# A nanobody on the helices of an LprI family protein

The surface covered by this nanobody is helical, with hydrophobic side chains set among lysines, asparagines and acidic residues. It belongs to a lysozyme inhibitor LprI family protein from *Aggregatibacter aphrophilus*, of which the sequence shown may be one domain.

Target sequence: MIKYFEKYKVELNKSFKELVKVDENKLVIDSFKKSQILWNKFIIEDCKFMNSPMSLTQGEGYIIVYYECLEGHYNTRIKQINKMVDYIK

Starting nanobody: DVQLVESGGGLVNPGGSLRLSCAASGRTSIIFAMGWFRQAPGKEREFVVAILFDGTTRDAVSLEGRFTISRDNAKNTVYLQINSLRPEDTAVYYCASAAIIVGDGPISASDIDYWGQGTLVTVSS

Predicted starting complex, target first:
């Protein structure tokens, strides 16, 4: 398991919990949950694309590129959610 | 914030079936996923199955499809149907909920925000 990844999961989870805390509107929360499901599917496929067989290096290079790609998406998403939370507050 | 209450555990014969329930209450709007873990004596808690907000499910491949999750959104309740019970299924079964699940990998205990108290399932040997 890649422990480096857990930091971003924790930060994203914290951002979501703040959003729910500052906004009790069920329609907004459900819309975000739908967005989050689709976002997760997208980043997985996007980062698999970044490691396509036609551009593959061996073993450890593939793992690093894949996780670096995921990290970028997580950082962007966390900033987006935190900006929304700050705007509502 | 979220309380999870399991029910339905008990003693069953090998080959039998059992249905567990888990009702969520409190700030249930933060729940993105609900599911089940189990812990056999002397072992670590292991992932069994989960259902996400959009209805998609994830299950532990090693359980061979014998464990099925379903959800009643009106009651904030999930159910675990356990079929073809074996003595090695003896464990405390924990309901679990998470605010966010990300990635396509296995769900681990570290992904879980809230746990139930557990319900014991004993399969006679």
């Amino acid at each position: 398991m890649i422990k480096y990844f857990e930091k971003y999961k924790v930060e994203l989870n914290k951002s979501f919990k703040e959003l729910v805390k500052v906004d009790e509107n069920k329609l907004v929360i459900d819309s975000f949950k739908k967005s989050q499901i689709l976002w997760n599917k997208f980043i997985i496929e996007d980062c698999k694309f970044m490691n396509s067989p036609m551009s593959l290096t061996q073993g450890e290079g593939y793992i690093i590129v894949y996780y670096e790609c995921l990290e970028g998406h997580y950082n962007t998403r966390i900033k987006q959610i935190n900006k929304m939370v700050d705007y509502i507050k | 914030d979220v309380q999870l209450v399991e029910s339905g555990g008990g003693l069953v014969n090998p080959g039998g079936s059992l249905r567990l329930s888990c009702a969520a209450s409190g700030r249930t709007s933060i729940i993105f996923a609900m599911g089940w873990f189990r812990q056999a004596p002397g072992k670590e808690r292991e992932f069994v199955v989960a259902i996400l907000f959009d209805g998609t499910t994830r299950d532990a491949v090693s359980l061979e499809g014998r464990f099925t999750i379903s959800r009643d959104n009106a009651k904030n309740t999930v159910y675990l149907q356990i079929n073809s019970l074996r003595p090695e299924d003896t464990a405390v079964y924990y309901c679990a909920s998470a605010a966010i699940i990300v990635g396509d990998g296995p769900i681990s205990a570290s992904d879980i925000d809230y746990w139930g108290q557990g319900t014991l399932v004993t399969v006679s040997s």

Numbering is sequential along each chain rather than by antibody convention. All structures here are computed, and every binding outcome is inferred from them, not measured.

At the start, the binder's CDR1 lies against the target's Val20, Lys33, Gln36 and Ile37. CDR2 covers Asp30, Lys33, Ile37 and Lys41, while CDR3 spans the stretch from Glu6 to Lys17 and reaches Asn40, Ile44 and Tyr74. Every edit is made in the binder, and each mutant is compared with the template, the best design up to that point.

## I30S and D111W

Consider I30S with D111W: relative to the template, predicted affinity is raised. In CDR3, Asp111 forms a salt bridge with the target's Lys9 but sits near the like-charged Glu6. Trp111 instead packs against Ile2 and Lys9, with a hydrogen bond to Glu6 and a backbone hydrogen bond to Lys9. In CDR1, Ser30 only grazes the target's Val20, on which isoleucine packed. Added surface and relieved repulsion make tryptophan the likelier contributor. Both edits are carried forward.

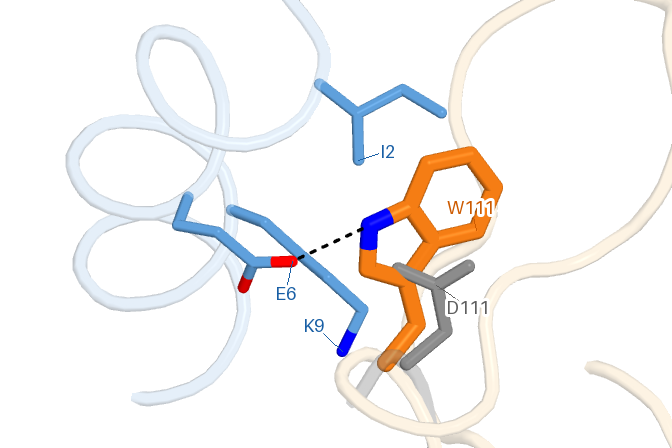
D111W beside the target's Ile2, Glu6 and Lys9, with the old side chain gray, the new one orange and target residues blue. Each close-up shows one of several predicted models, with close polar atoms joined by dashes; only those that persist from model to model count as bonds in the text.

## R27F and S29W

The computed annotation for R27F with S29W is strongly affinity-reducing. In the template's CDR1, Arg27 hydrogen-bonds to the backbone of the target's Val20 and pairs with Glu24, while Ser29 makes a backbone hydrogen bond to Lys33. The mutant cannot be placed reliably. Phenylalanine cannot replace arginine's polar bonds, and tryptophan may crowd the loop. The template stands.

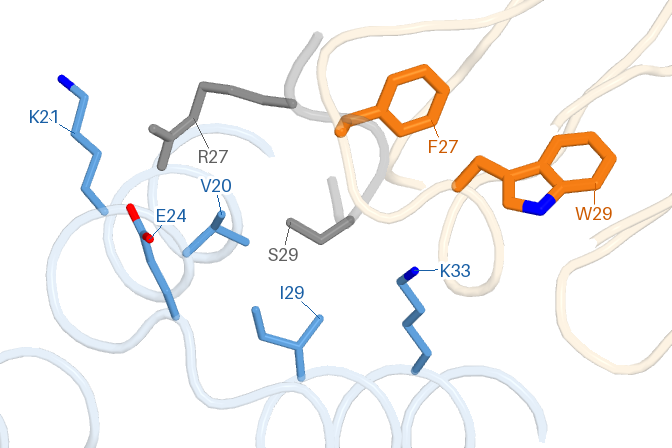
S29W and R27F, laid onto the template's pose, near the target's Val20, Glu24 and Lys33.

## S110K and Y114W

Following S110K and Y114W, the binder is expected to hold the target less tightly. In CDR3, Ser110 hydrogen-bonds to the target's Glu6, and Tyr114 merely brushes Lys17. Lysine might seem a natural partner for glutamate, but its length may not suit a bond made by serine. With the mutant's position uncertain, this remains conjecture. Neither edit is kept.

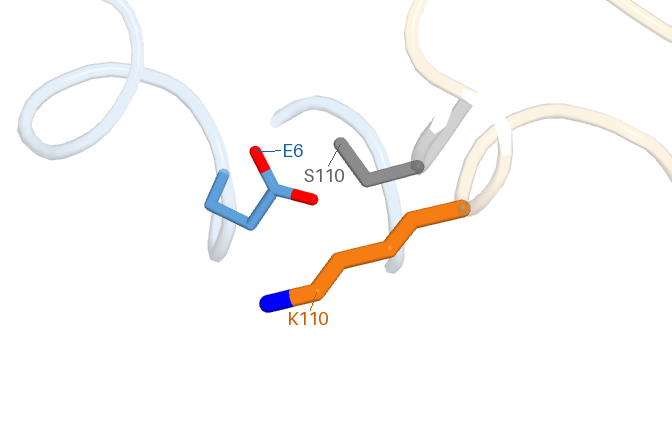
S110K beside the target's Glu6.

## F32M and D113S

By the model's reckoning, the F32M and D113S mutant is a weaker binder than the template. Phe32 of CDR1 packs against the target's Lys33, Gln36 and Ile37, while Asp113 of CDR3 hydrogen-bonds to Asn13 and pairs with Lys17. No dependable arrangement emerges for the mutant. Giving up a rigid ring or a complementary charge could each be costly, and both edits are dropped.

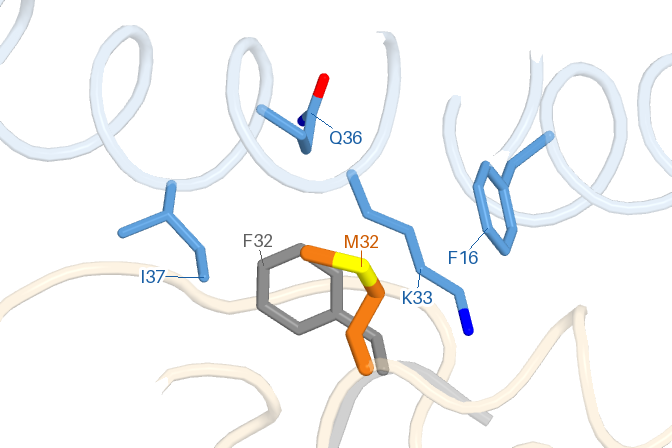
F32M among the target's Phe16, Lys33, Gln36 and Ile37.

## R27E and F53H

With R27E and F53H, predicted affinity is sharply lowered. Glutamate reverses the charge that binder position 27 presents to the target's Glu24. In CDR2, histidine puts a smaller, more polar ring where Phe53 packs on the target's Asp30 and Lys33. Either could be responsible, and the modelled complex is too uncertain to show new contacts. The template is unchanged.

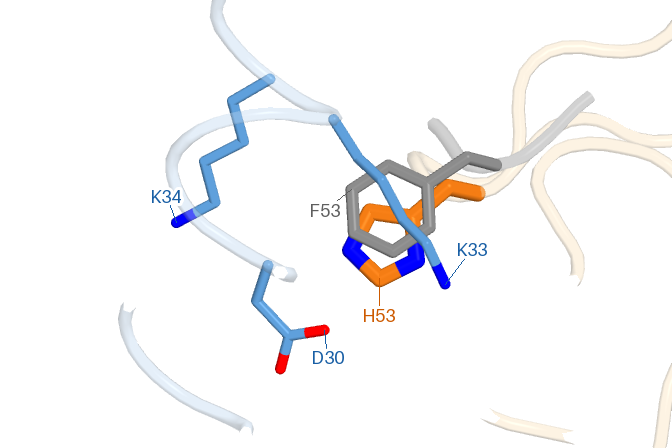
F53H next to the target's Asp30, Lys33 and Lys34.

## S29F and S110T

S29F with S110T is annotated as strongly affinity-reducing in the prediction. The original serines hydrogen-bond to the target's Lys33, through backbone, and to Glu6, respectively. The mutant has no trustworthy placement. A second aromatic at binder position 29 hints that bulk fits poorly there, although threonine's extra methyl could also disturb the bond to Glu6. Both serines stay.

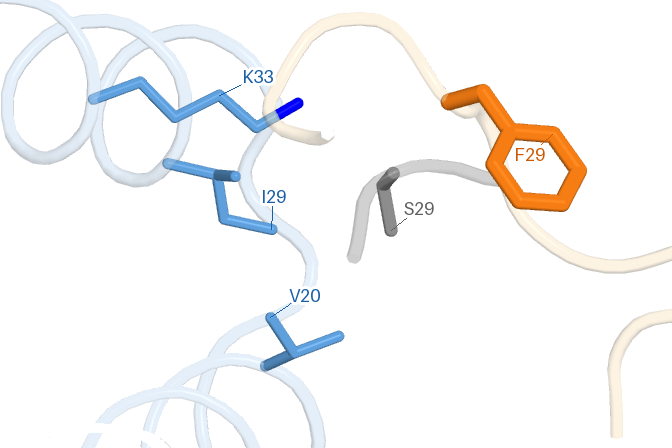
S29F, superposed on the template's pose, near the target's Val20, Ile29 and Lys33.

## I31T and I101N

After I31T and I101N, binding is predicted to loosen. Ile31 of CDR1 makes a backbone hydrogen bond to the target's Lys33, and Ile101 of CDR3 scarcely meets Asn40. These contacts do not explain the result, and the mutant's docking is unresolved. The isoleucines may support the loops themselves, and they are retained.

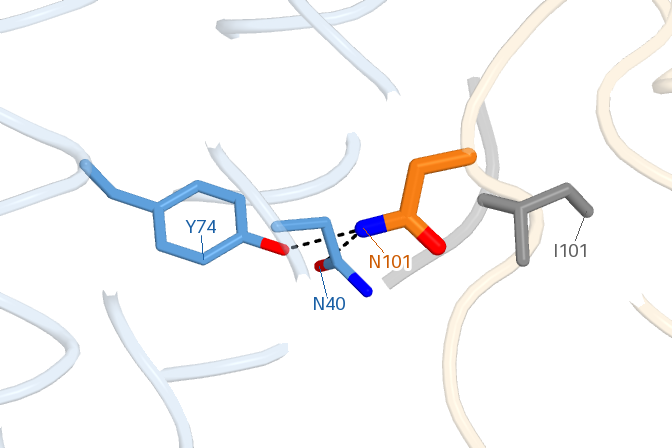
I101N near the target's Asn40 and Tyr74.

## S30I and A99L

The model rates the S30I and A99L mutant a stronger binder than the template. Restored Ile30 packs on the target's Phe16 and Val20, which serine only skims. In CDR3, Leu99 reaches Lys17 as well as the Phe16 that alanine contacts. The binder's Phe32 also gains the target's Phe16 and Phe32, although Asp113 loses its salt bridge to Lys17. Fuller coverage of this hydrophobic patch probably outweighs that loss. The mutant becomes the template.

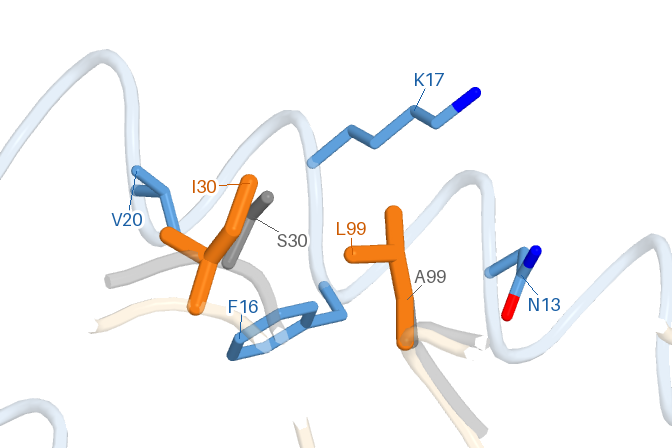
A99L and S30I around the target's Asn13, Phe16, Lys17 and Val20.

## S29D, R58L, I100V and S108R

Consider S29D, R58L, I100V and S108R together: computed affinity is raised. Asp29 keeps the backbone hydrogen bond to the target's Lys33 and brings negative charge near it. In CDR2, Leu58 gives up arginine's glancing contact with Asn40. In CDR3, Val100 preserves backbone hydrogen bonds to the target's Lys9 and Asn13 and packing on Leu12 and Phe16, while shedding packing on Lys9 and Asn13. Arg108 lies against Ile2, which serine hardly reaches. The gain cannot be assigned to one edit, and all four are carried forward.

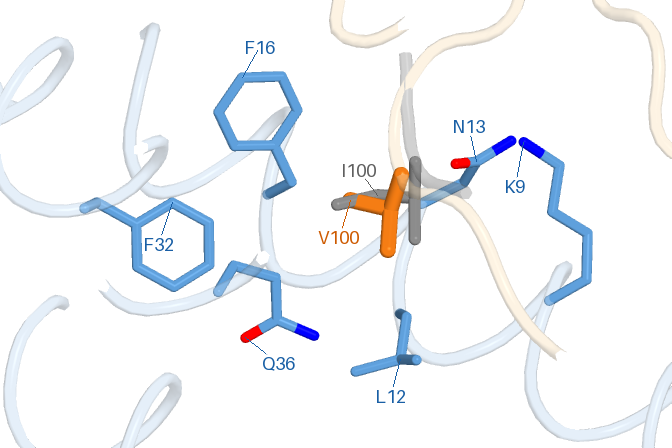
I100V among the target's Lys9, Leu12, Asn13, Phe16, Phe32 and Gln36.

## L52S and V102W

The predicted label for L52S with V102W is strongly affinity-reducing. Neither leucine nor serine at CDR2 position 52 has a steady target contact here. Val102 of CDR3 nestles against the target's Phe5, Lys9 and Tyr74, whereas Trp102 loses this packing and makes a backbone hydrogen bond to Asn40. The binder's Val100 also loses its backbone bonds to Lys9 and Asn13. The indole is probably too large for the site and displaces the loop. The template stands.

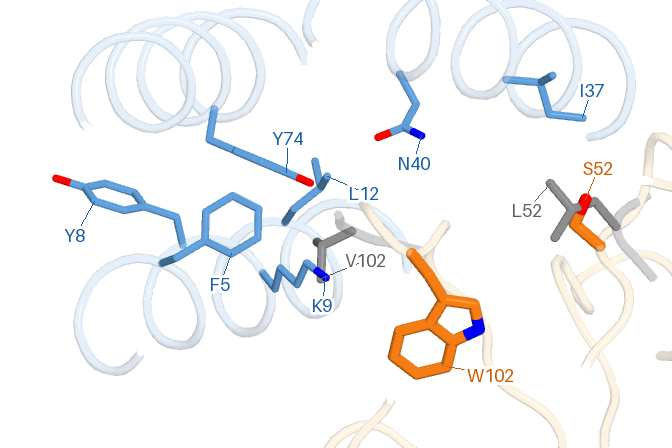
V102W and L52S with the target's Phe5, Lys9, Ile37, Asn40 and Tyr74.

## D104G and W111D

Following D104G and W111D, the binder is expected to grip less tightly. In CDR3, Gly104 only brushes the target's Ile44, on which aspartate packs. Asp111 regains its salt bridge to Lys9 but forfeits tryptophan's packing on Phe5 and Lys9 and its hydrogen bonds to Glu6 and Lys9. CDR1 also loses packing on the target's Phe16. As with the first mutant, the ring appears worth more than the charge, though neither comparison isolates it. Both edits are discarded.

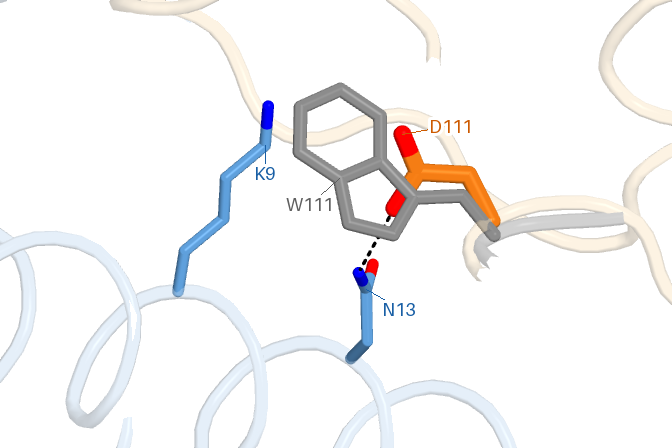
W111D near the target's Lys9 and Asn13, with the old binder laid onto the new pose.

## I101L and R108L

By the model's reckoning, the I101L and R108L mutant is a much weaker binder. Leu101 gains packing on the target's Ile37, where isoleucine only grazes Asn40. Leu108, however, loses arginine's contact with Ile2 and just skims Glu6. The binder's Val100 again loses its backbone bonds to Lys9 and Asn13, suggesting a shift in CDR3 that the new packing cannot repay. Neither edit is adopted.

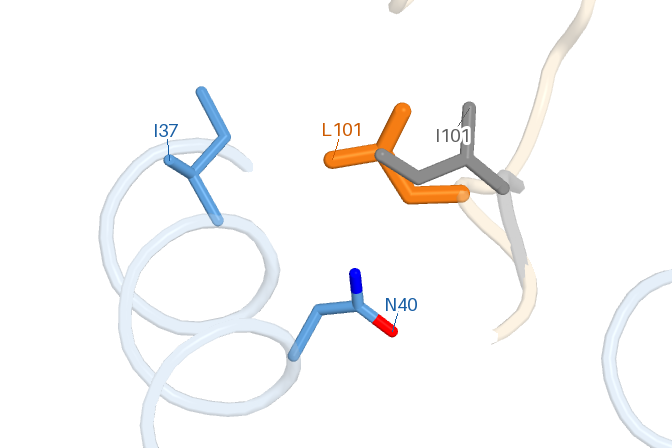
I101L beside the target's Ile37 and Asn40.

## R27K, I30D, L52T and D113G

With R27K, I30D, L52T and D113G, predicted affinity falls steeply, and the mutant cannot be positioned with confidence. In this template, Arg27 lies near the target's like-charged Lys26, and Leu52 has no steady partner. The other edits offer clearer possible causes. Asp30 puts charge where isoleucine covers the target's Phe16 and Val20, and Gly113 removes the side chain that pairs with Lys9 and hydrogen-bonds to Asn13. The template is kept.

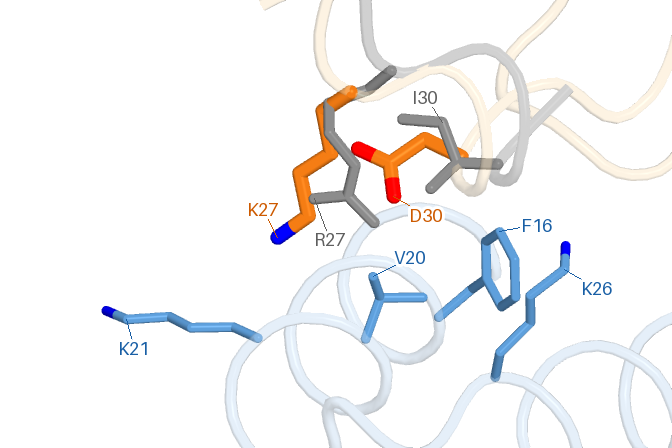
I30D and R27K near the target's Phe16, Val20, Lys21 and Lys26.

## A98T

The computed annotation for A98T is affinity-enhancing. Ala98 of CDR3 makes only fleeting contact with the target's Lys9, whereas Thr98 hydrogen-bonds to it. Because this edit is made alone, the gain belongs to it, most plausibly through a hydroxyl that accepts a bond from lysine while adding little bulk. Thr98 joins the template.

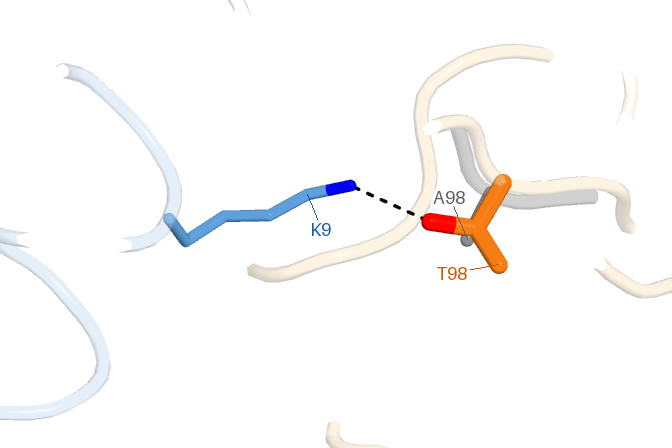
A98T beside the target's Lys9.

## D54S, L99F, V102T and G103S

After D54S, L99F, V102T and G103S, binding is predicted to be far looser, with no credible docked arrangement. Ser54 removes the CDR2 charge that pairs with the target's Lys41. Phe99 adds bulk where leucine fits against Asn13, Phe16 and Lys17. Thr102 brings polarity to the Phe5 and Tyr74 site, and Ser103 may constrain the backbone that bonds to Asn40. Their effects cannot be separated, and none is kept.

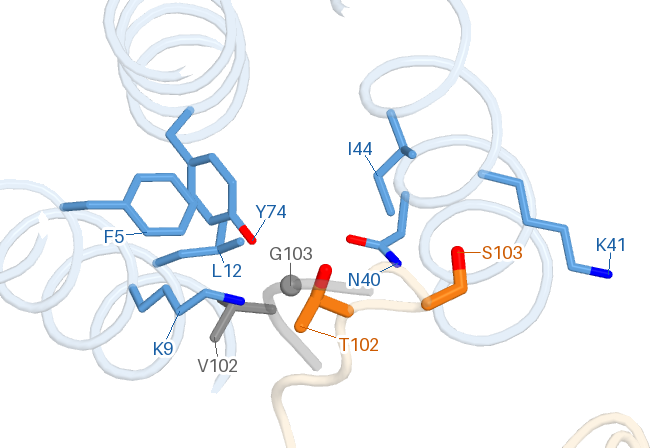
V102T and G103S near the target's Phe5, Lys9, Asn40, Ile44 and Tyr74.

## F32Y and L52I

The model judges the F32Y and L52I mutant a much weaker binder than the template. Ile52 packs on the target's Ile37, as leucine does in this template. The binder's Tyr32 keeps its packing on Lys33, Gln36 and Ile37 and adds a hydrogen bond to the Ile37 backbone, but loses the target's Phe16 and Phe32. Val100 also loses its backbone bond to Asn13. Satisfying the hydroxyl may draw the ring away from its aromatic partners. The template stands.

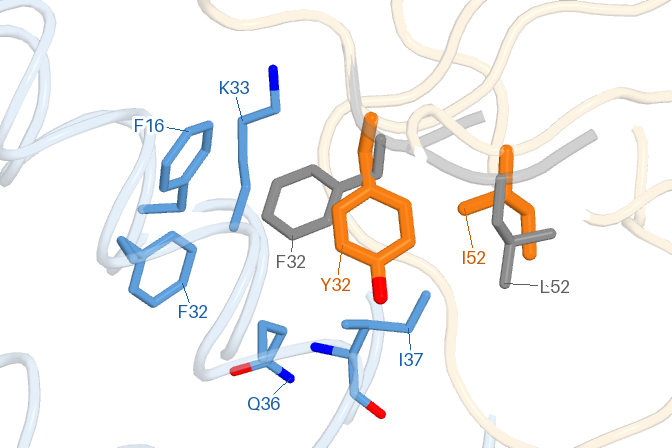
F32Y and L52I with the target's Phe16, Phe32, Lys33, Gln36 and Ile37.

## V100F and R108L

Consider V100F with R108L: predicted affinity is greatly lowered. Phe100 packs on the target's Lys9, Leu12, Asn13 and Gln36, but lacks valine's contact with Phe16 and its backbone bonds to Lys9 and Asn13. Leu108 again loses Ile2, and CDR1 loses its packing on Phe16. The ring may wedge the surfaces apart, though R108L also appears in an earlier mutant that loses those backbone bonds. Neither edit is retained.

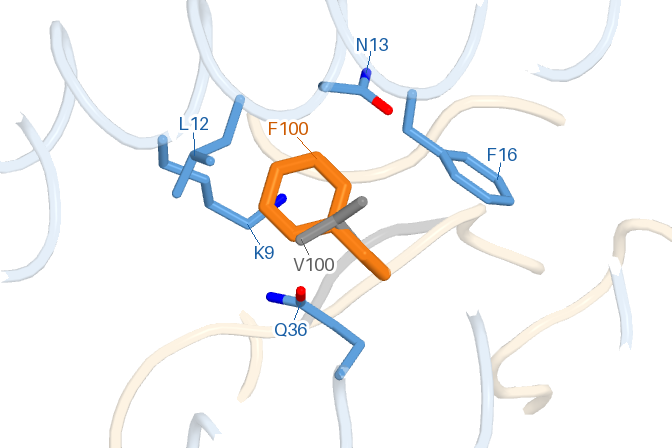
V100F among the target's Lys9, Leu12, Asn13, Phe16 and Gln36.

## What the target wants from a binder

The best design is the A98T mutant, which differs from the start by S29D, R58L, A98T, A99L, I100V, S108R and D111W. It is predicted to bind far better than the starting nanobody, and its modelled interface is of moderate confidence.

Final nanobody: DVQLVESGGGLVNPGGSLRLSCAASGRTDIIFAMGWFRQAPGKEREFVVAILFDGTTLDAVSLEGRFTISRDNAKNTVYLQINSLRPEDTAVYYCASTLVIVGDGPIRASWIDYWGQGTLVTVSS

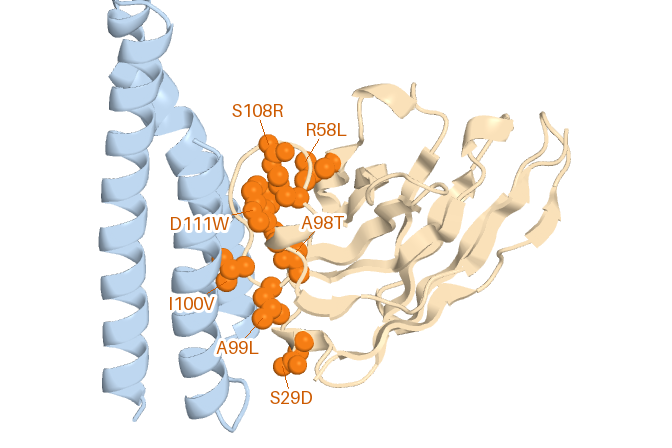
The whole final complex, with the target pale blue, the binder pale orange and side chains that differ from the start as orange spheres.

The predictions favor closely fitted hydrophobic side chains around the target's Phe16, supplied by the binder's Ile30, Phe32, Leu99 and Val100. They favor compact Val102 against the target's Phe5 and Tyr74, the broad ring of Trp111 over Phe5 and Lys9, and the long side chain of Arg108 against Ile2. The binder's Phe53 covers the target's Asp30, Lys33 and Lys34.

Around this packing, the favored design gives the target's lysines acidic or hydroxyl partners: Thr98 and Asp113 for Lys9, Asp54 and Thr56 for Lys41, and Asp104 for Lys48. Its Ser110 bonds to the target's Glu6. Backbone hydrogen bonds link binder positions 29 and 31 to Lys33, position 100 to Lys9 and Asn13, and position 103 to Asn40.

Since most edits come in groups, the cautions are tentative. The predictions disfavor aromatic rings at binder positions 29, 99, 100 and 102, charge at 30, leucine at 108, and replacement of Arg27, Phe32, Ile101, Ser110 or Asp113. Above all, they disfavor gaining a contact at the expense of the packing on the target's Phe16 or the backbone bonds that anchor CDR3.